# Side-chain chemistry of a minibinder against pyridoxamine 5'-phosphate oxidase

A binder for this site on the pyridoxamine 5'-phosphate oxidase of Candidatus Methanoplasma termitum has to cover an oily surface while accommodating the charges around it. Phenylalanine, methionine and leucine side chains lie among acidic residues and backbone groups, which are costly to bury without a polar partner. The structures and binding effects described here are computed, and however reasonable they look, none is a measurement.

Target sequence: MYEQVKKMERFMEILNANRVMNLATSSNDKPRSSIMEYVMIGDSMFFGTDPGSIKGNNLAKNPKLSLTVGGMPAYLALDGKATEAGKKDAEAYNKVLLERHPEFKQFIESGMMKLKVFKVVIDTVYLTEGHGPAKVIKVGK

Starting minibinder, 64 residues: MSEDERVTRDEAREVAERFAEQNDVTPRLFELFVAFARAVVPEDEGEYTASELTQLLRDLDSVL

Structure prediction before any mutation:
């Protein structure tokens, strides 16, 4: 229990200290790797993508994903799935996105940037620090 | 063009076209990258180097 709490704190620390992930999606046995920004809203991880992109099409057919955040000496790998964000969470995502990238505003408002916002539903986290084996955190079922 | 020199609007278009071709994007996203690059570079004055503009394009790509 106490070690699980410390792993959760470290996992959240890495998520809150970063803005970029490497995201893996797939459909029909065809994987796709992408570099994606993400946003933390509370304790939940969100990202947006163009629904017409390869990763957008993959997630429409198969919600399963894997991702990594961070890099040596410490990073996490995460298995989970994407679920479409509710309206309030999507609005909060867009607000943070525009705070980071005010230059995107006119393209979002005009509809040239078409973003579907996803919440990451975490199943398992693998935390790597230094040389030792990854520490495993089961979050979902 | 030199990575350290500030780009004109025409040069910004070329940077965005090269970026979009290297990333095998859809025609609609290609138009977005080009429109974006032209919008962030002032018409009469270069604000960004090619390297800085490429980073802005990577930031855009990372949310698409």
């Amino acid at each position: 229990m106490y070690e699980q709490v410390k792993k959760m704190e470290r996992f959240m620390e890495i998520l809150n200290a970063n803005r970029v992930m490497n995201l893996a999606t797939s459909s029909n046995d065809k994987p796709r790797s992408s570099i994606m920004e993400y946003v933390m809203i509370g304790d939940s991880m969100f990202f947006g993508t163009d629904p017409g992109s390869i990763k957008g099409n993959n997630l429409a057919k198969n919600p399963k994903l894997s991702l990594t955040v961070g890099g040596m000496p410490a990073y996490l790998a995460l298995d989970g799935k994407a679920t479409e964000a509710g309206k309030k969470d999507a609005e909060a995502y867009n607000k943070v996105l525009l705070e980071r990238h005010p230059e995107f505003k006119q393209f979002i408002e005009s509809g040239m940037m078409k973003l579907k916002v996803f919440k990451v539903v975490i199943d398992t986290v693998y935390l790597t620090e230094g040389h030792g084996p990854a520490k495993v955190i089961k979050v979902g079922k | 063009m030199s990575e350290d020199e500030r780009v004109t609007r025409d040069e910004a278009r070329e940077v965005a076209e090269r970026f979009a071709e290297q990333n095998d994007v859809t025609p609609r996203l290609f138009e977005l990258f080009v429109a974006f690059a032209r919008a962030v570079v002032p018409e009469d004055e270069g604000e960004y180097t090619a390297s800085e503009l490429t980073q802005l394009l990577r930031d855009l790509d990372s949310v698409l």

The binder initially meets the target through its second and third helices and its C-terminal residue. Each mutant is made from the best design so far, the incumbent, and compared with it. Mutations always refer to the binder.

## 1. Asp59Pro

Asp59Pro, in helix 3, is expected to reduce affinity greatly. The aspartate rests against target His101, close to the like charge of target Glu37. Proline removes that charge, but the mutant cannot be placed reliably on the target. Lacking an amide hydrogen, proline may disrupt the helix.

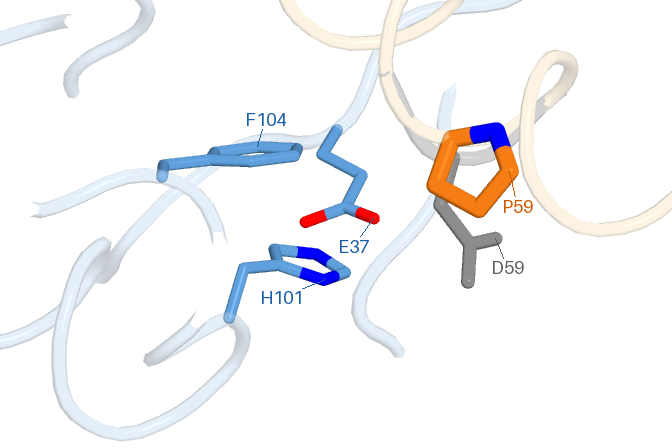
Asp59Pro near target Glu37, His101 and Phe104, with the old side chain gray, the new one orange and target residues blue. The close-ups each come from a single predicted structure, whose polar contacts are dashed; a bond that most other predictions lack is treated as absent in the text.

## 2. Leu64Tyr

With Leu64Tyr at the C-terminus, predicted binding is far weaker. The leucine's backbone hydrogen-bonds to target Thr49, Asp50 and Lys55. No dependable pose emerges for tyrosine, so one can only infer that its large, hydroxyl-bearing ring is hard to fit beside those bonds.

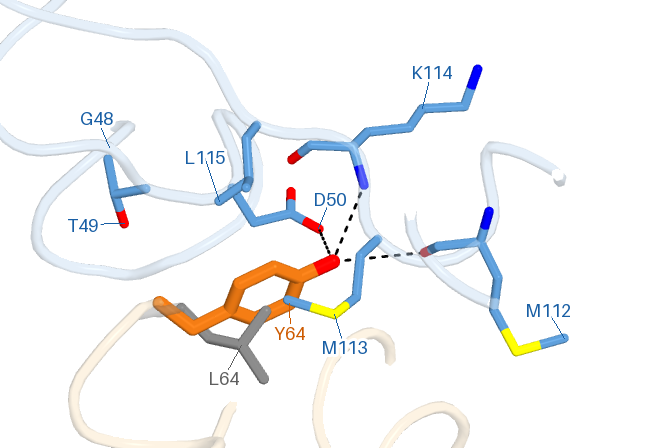
Leu64Tyr with target Thr49, Asp50, Met113 and Leu115.

## 3. Leu64Phe

Computed binding goes down with Leu64Phe, though less steeply than with tyrosine. The backbone bonds survive, and the ring adds contact with target Asp50, Met113 and Leu115. Binder Thr26 and Arg28 also gain hydrogen bonds, to target Asp50 and the Lys114 backbone respectively. These gains leave the decline unexplained.

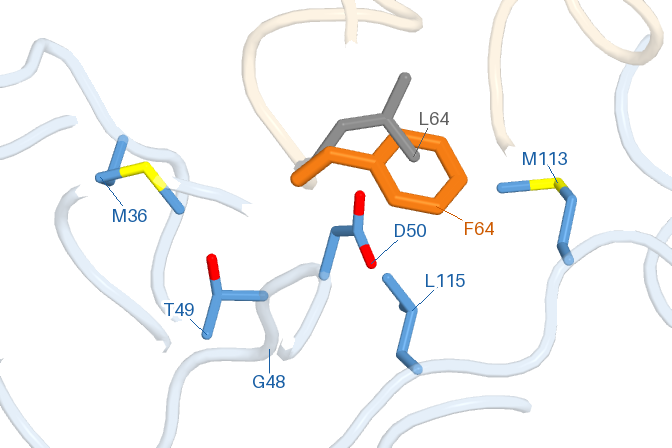
Leu64Phe with target Thr49, Asp50, Met113 and Leu115.

## 4. Asp59Tyr and Leu64Tyr

The mutant combining Asp59Tyr and Leu64Tyr is predicted to bind much worse. It replaces both the residue beside target His101 and the hydrogen-bonded terminus, and its position on the target is uncertain. Leu64Tyr alone does comparable damage, so little can be learned about Tyr59.

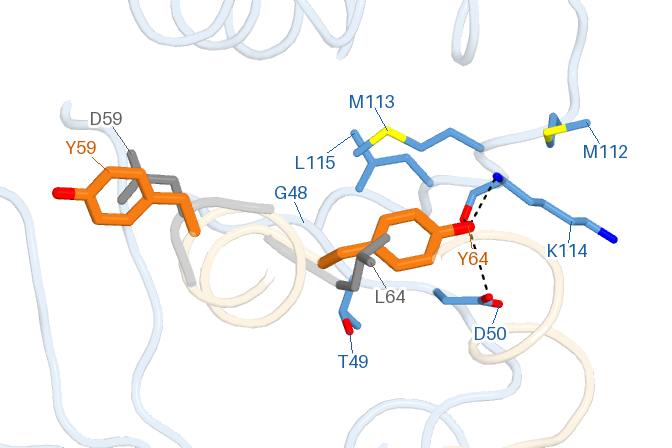
Leu64Tyr and Asp59Tyr, shown with target Thr49, Asp50 and Met113.

## 5. Val63Leu

Val63Leu, at the end of helix 3, leaves predicted binding essentially unchanged. Valine touches target Glu37, Leu97 and Phe104, and leucine also reaches His101 and Met113. Binder Asn23 and Asp24 gain polar bonds to target Arg32, but helix 2 loses contacts with target Glu103, Phe107 and Met113. The gains and losses may cancel, and the starting design remains the incumbent.

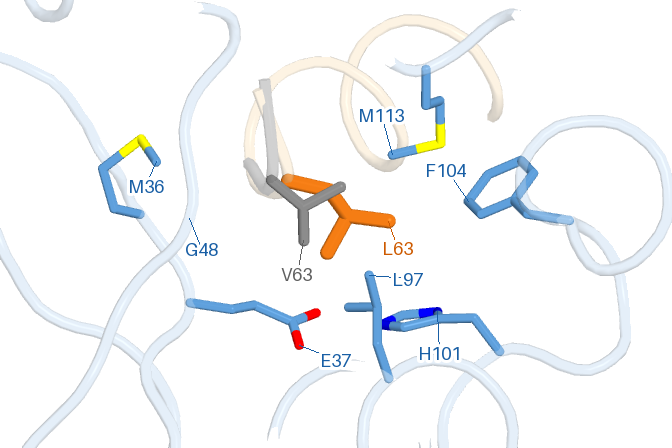
Val63Leu among target Glu37, Leu97, His101, Phe104 and Met113.

## 6. Leu32Met and Asp59Tyr

When Leu32Met in helix 2 accompanies Asp59Tyr, computed binding falls sharply. Leu32 normally nestles against target Phe107, Met112 and Met113, a nonpolar patch well matched to leucine. The mutant yields no trustworthy complex, so the flexible methionine and the bulky tyrosine near target His101 cannot be judged separately.

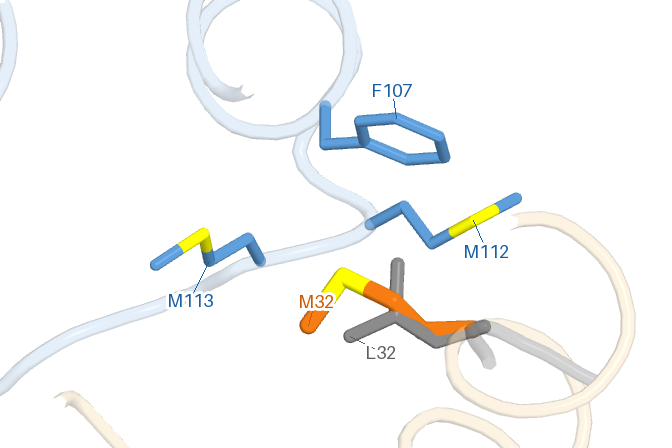
Leu32Met beside target Phe107, Met112 and Met113.

## 7. Thr26Glu and Val63Thr

Together, Thr26Glu and Val63Thr are expected to enhance affinity. Thr26, in the loop before helix 2, has no stable partner, whereas glutamate hydrogen-bonds to the backbone of target Ile54, plausibly accepting from its amide. Thr63 keeps valine's contacts with target Leu97 and Phe104, leaves Glu37, and picks up Met113 and Leu115.

Binder Arg28 also gains a hydrogen bond to the target Gly52 backbone, and binder Glu31 meets target Met112. Neither mutation can take sole credit, and both are carried forward in the new incumbent.

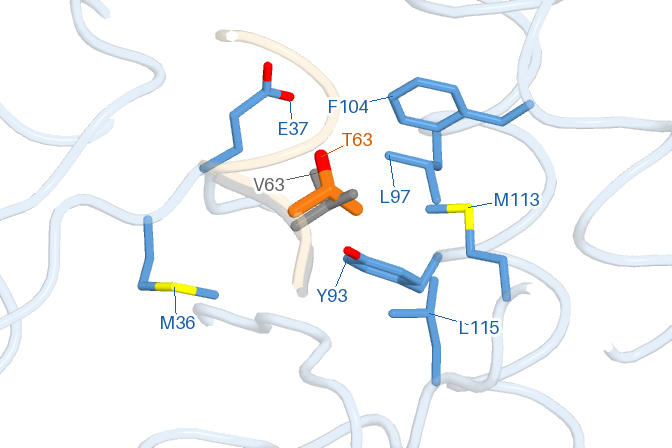
Val63Thr among target Leu97, Phe104, Met113 and Leu115.

## 8. Leu32Ile and Asp59Leu

Predicted binding is greatly reduced by Leu32Ile with Asp59Leu. Leu59 removes the like charge near target Glu37 and Glu103, and adds Phe104 to its His101 contact. Ile32, however, only grazes target Phe107 and Met112, and binder Arg28 loses its salt bridge to target Asp50. These losses may outweigh both the charge relief and a new salt bridge from binder Glu26 to target Arg32, but either mutation could be responsible.

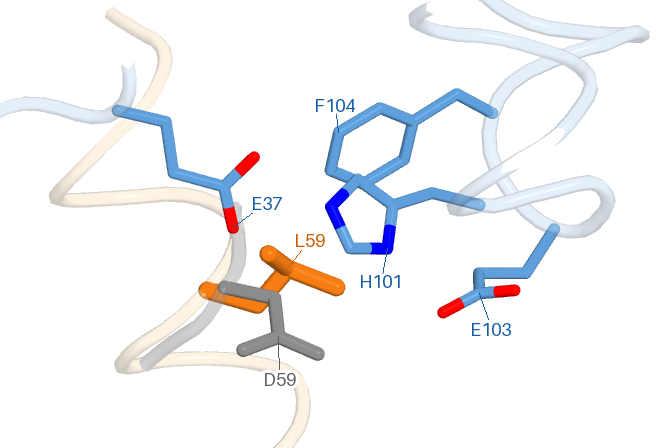
Asp59Leu near target Glu37, His101, Glu103 and Phe104.

## 9. Glu26Met and Thr63Tyr

The pair Glu26Met and Thr63Tyr gives weaker predicted binding. Methionine forfeits the hydrogen bond to target Ile54 and merely brushes Gly52. Tyr63 retains threonine's nonpolar contacts, adds target His101 and hydrogen-bonds to Glu37. Its backbone takes over the bonds to target Thr49 and Asp50 from binder Leu64, while binder Ser62 loses its backbone bond to target Glu37. The ring appears to displace the binder's tail, although the change at position 26 may matter as much.

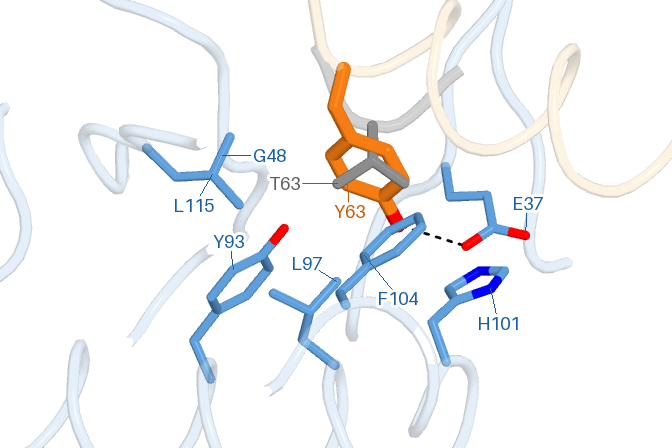
Thr63Tyr among target Glu37, Leu97, His101, Phe104 and Leu115.

## 10. Phe36His and Val40Lys

Phe36His and Val40Lys, both in helix 2, drive computed binding far down. Histidine keeps phenylalanine's contacts with target Glu103, Phe104 and Phe107, and lysine turns valine's simple contact with Glu103 into a salt bridge. Despite some new contacts elsewhere, binder Arg28 lets go of target Gly52 and binder Ala39 of target Phe107. An exposed ion pair may be poor compensation for a more polar ring against the target's phenylalanines.

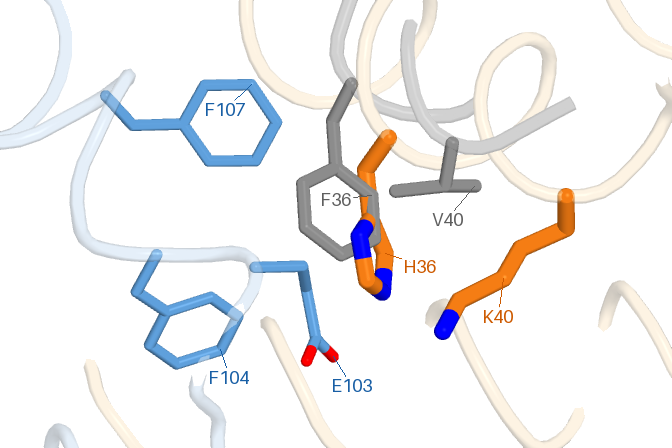
Phe36His and Val40Lys facing target Glu103, Phe104 and Phe107.

## 11. Leu64Phe

Introduced into the current incumbent, Leu64Phe is again predicted to bind worse. Leucine here touches target Asp50 and Met113, and phenylalanine adds Thr49 and Leu115 while preserving the backbone bonds. Binder Ser62 gains target Ile35, but binder Thr63 loses target Leu115 and binder Glu31 loses target Met112. The ring may be taking space from its neighbor.

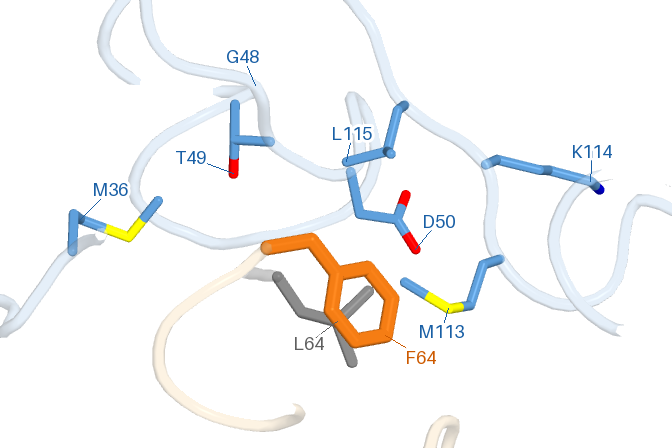
Leu64Phe beside target Thr49, Asp50, Met113 and Leu115.

## 12. Leu29His

Predicted binding is improved by Leu29His, early in helix 2. Leucine makes only glancing contact with target Asp50, while histidine lies against it and forms a hydrogen bond. A donor suits a carboxylate better than a hydrocarbon does, which probably explains the gain. Binder Glu26 also settles against target Ser53 and Ile54. This mutant becomes the incumbent.

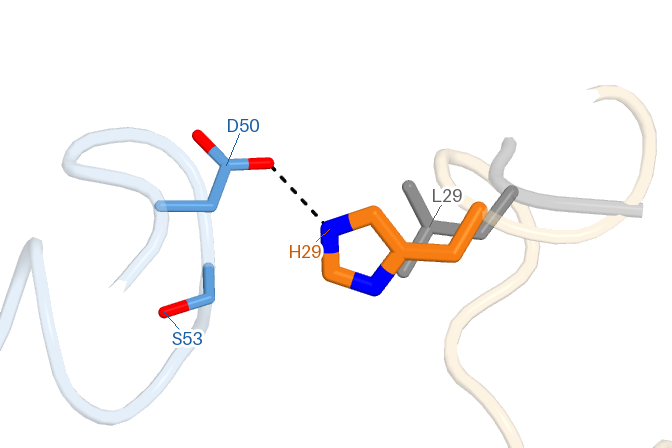
Leu29His next to target Asp50 and Ser53.

## 13. Phe36His

On its own, Phe36His is expected to reduce affinity. The ring still touches target Glu103, Phe104 and Phe107, although binder Arg28 again loses its hydrogen bond to target Gly52. Histidine forms no hydrogen bond to the target here, so it probably pays to shed water without recompense. The loss is smaller than with Val40Lys included, albeit on a different incumbent.

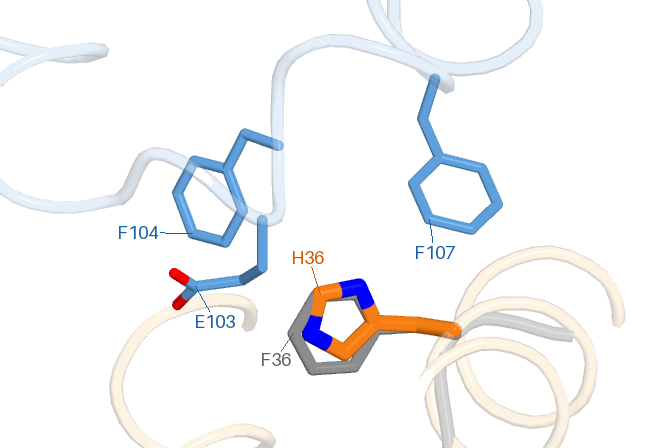
Phe36His facing target Glu103, Phe104 and Phe107.

## 14. Ser62Leu

Computed binding hardly moves with Ser62Leu, in helix 3. The side chain exchanges contact with target Met36 for Ile35, and the backbone hydrogen bond to target Glu37 persists. That bond needs no particular side chain, which may explain the tolerance. The incumbent keeps serine.

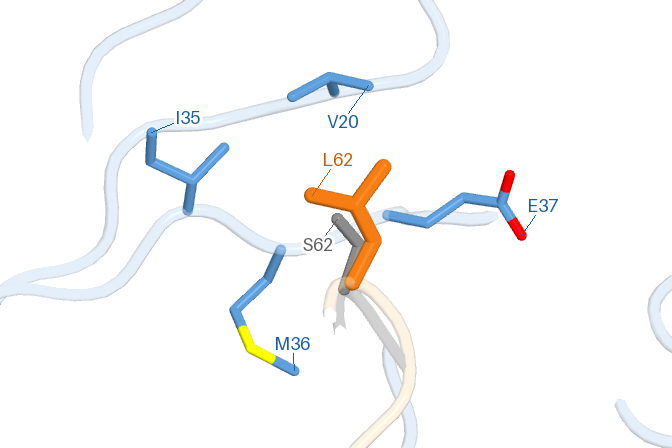
Ser62Leu beside target Ile35, Met36 and Glu37.

## 15. Leu32Trp

For Leu32Trp, predicted binding is weaker. Tryptophan abandons leucine's partners, target Phe107, Met112 and Met113, and lies against Asp50 instead. Binder Glu31, Ala39 and Thr63 lose their own contacts with that nonpolar patch. The indole seems unable to fit where leucine does, loosening the surrounding interface.

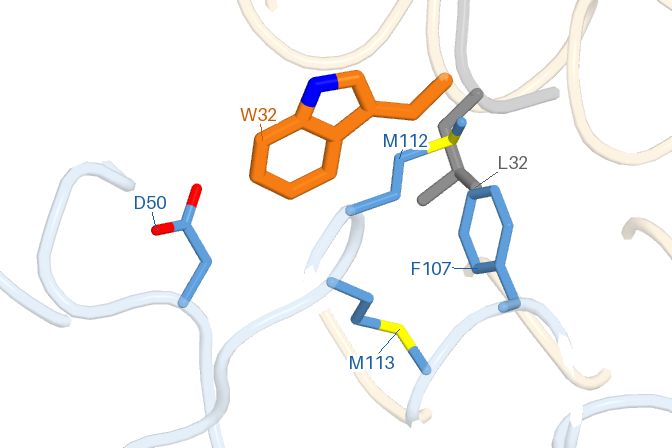
Leu32Trp with target Asp50, Phe107, Met112 and Met113.

## 16. Leu64Gly

Leu64Gly is expected to reduce affinity severely. Glycine could in principle keep the backbone bonds to target Thr49, Asp50 and Lys55, but it has no side chain to meet Met113, and no credible pose is found. With the aromatic mutants, this suggests that a medium-sized side chain seats the terminus, whereas rings crowd it and glycine leaves it too mobile.

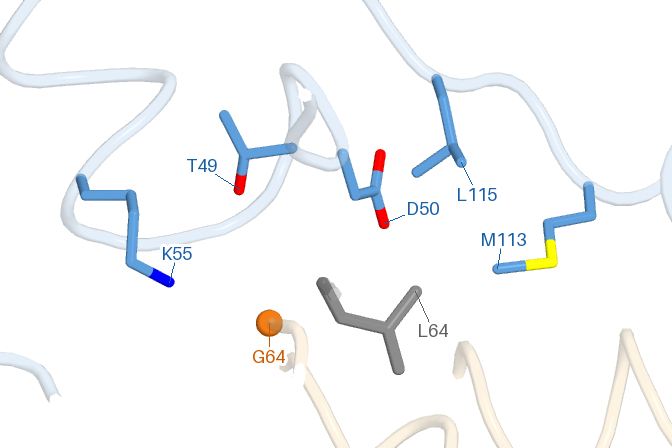
Leu64Gly with target Thr49, Asp50, Lys55 and Met113.

## 17. Ser62Arg

With Ser62Arg, predicted binding is about the same. Arginine adds target Ile35 to serine's contact with Met36 and keeps the backbone bond to Glu37, but forms no salt bridge with that acid. Binder Val40 also touches target Glu103. Extra length and positive charge seem to offer little here, and the mutation is not retained.

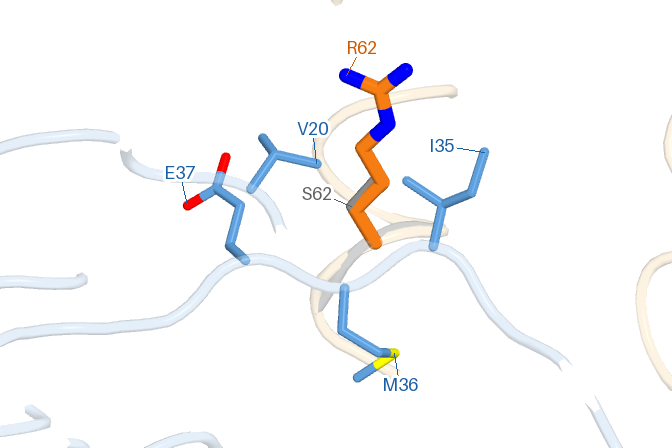
Ser62Arg beside target Ile35, Met36 and Glu37.

## 18. Glu17Arg and Ser62Leu

Combining Glu17Arg with Ser62Leu has no appreciable effect on computed binding. Position 17, in helix 1, makes no lasting target contact with either charge. Leu62 again trades target Met36 for Ile35 and keeps its backbone bond to Glu37. The incumbent stands.

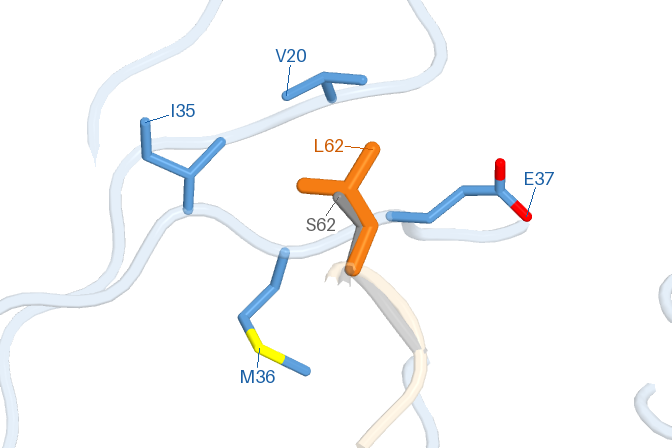
Ser62Leu with target Val20, Ile35, Met36 and Glu37.

## 19. Pro27Glu and Glu31Asp

The mutant carrying Pro27Glu and Glu31Asp, both in helix 2, is predicted to bind about as well as the incumbent. Neither residue at position 27 engages the target steadily. The shorter Asp31 scarcely reaches target Met112, suggesting that the glutamate's contact there is peripheral. Neither mutation is kept.

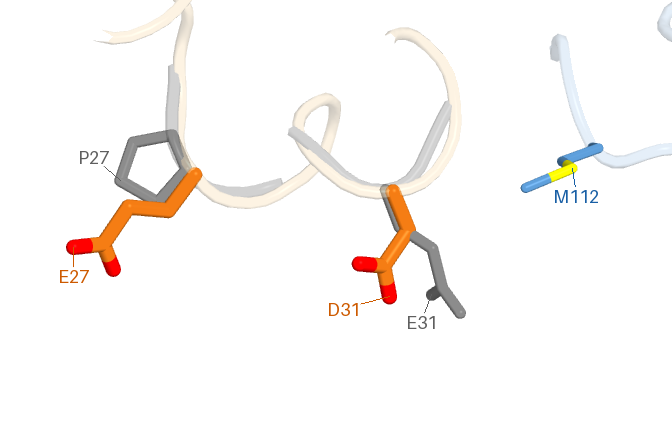
Glu31Asp and Pro27Glu, shown with target Met112.

## The final design and the demands of the site

The best design overall is mutant 12, which carries Thr26Glu, Leu29His and Val63Thr. Its predicted binding is much stronger than that of the starting design, and its interface is modelled with confidence.

Final sequence: MSEDERVTRDEAREVAERFAEQNDVEPRHFELFVAFARAVVPEDEGEYTASELTQLLRDLDSTL

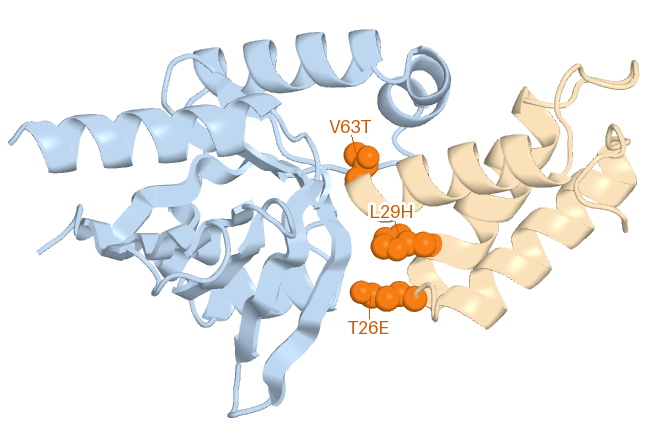
The final complex, with the target pale blue, the binder pale orange and side chains that differ from the start as orange spheres.

The predictions favor a well-fitted nonpolar center. Binder Leu32, Phe36 and Leu60, flanked by Ala35 and Ala39, cover target Phe104, Phe107, Met112 and Met113. Leucine is preferred to tryptophan at position 32, and phenylalanine to histidine at 36. Position 63 accepts valine or leucine, and threonine belongs to an improving pair of mutations. At position 64, leucine outperforms every replacement tried, probably by seating the backbone against target Thr49, Asp50 and Lys55.

At the polar edge, the predictions favor specific partners: binder Arg28 and His29 for target Asp50, and binder Glu26 for the target Ile54 backbone, although only the benefit of His29 is isolated. Positions 17, 27, 31 and 62 tolerate the changes tried.

The changes to avoid are aromatic rings or glycine at the terminus, a bulky or polar substitute for the central Leu32 or Phe36 respectively, and proline at position 59. Asp59 is best left in place despite its acidic neighbors on the target, though its other replacements appear only in double mutants. Added contacts alone are a poor guide at this site, since larger side chains repeatedly touch more of the target without improving predicted binding.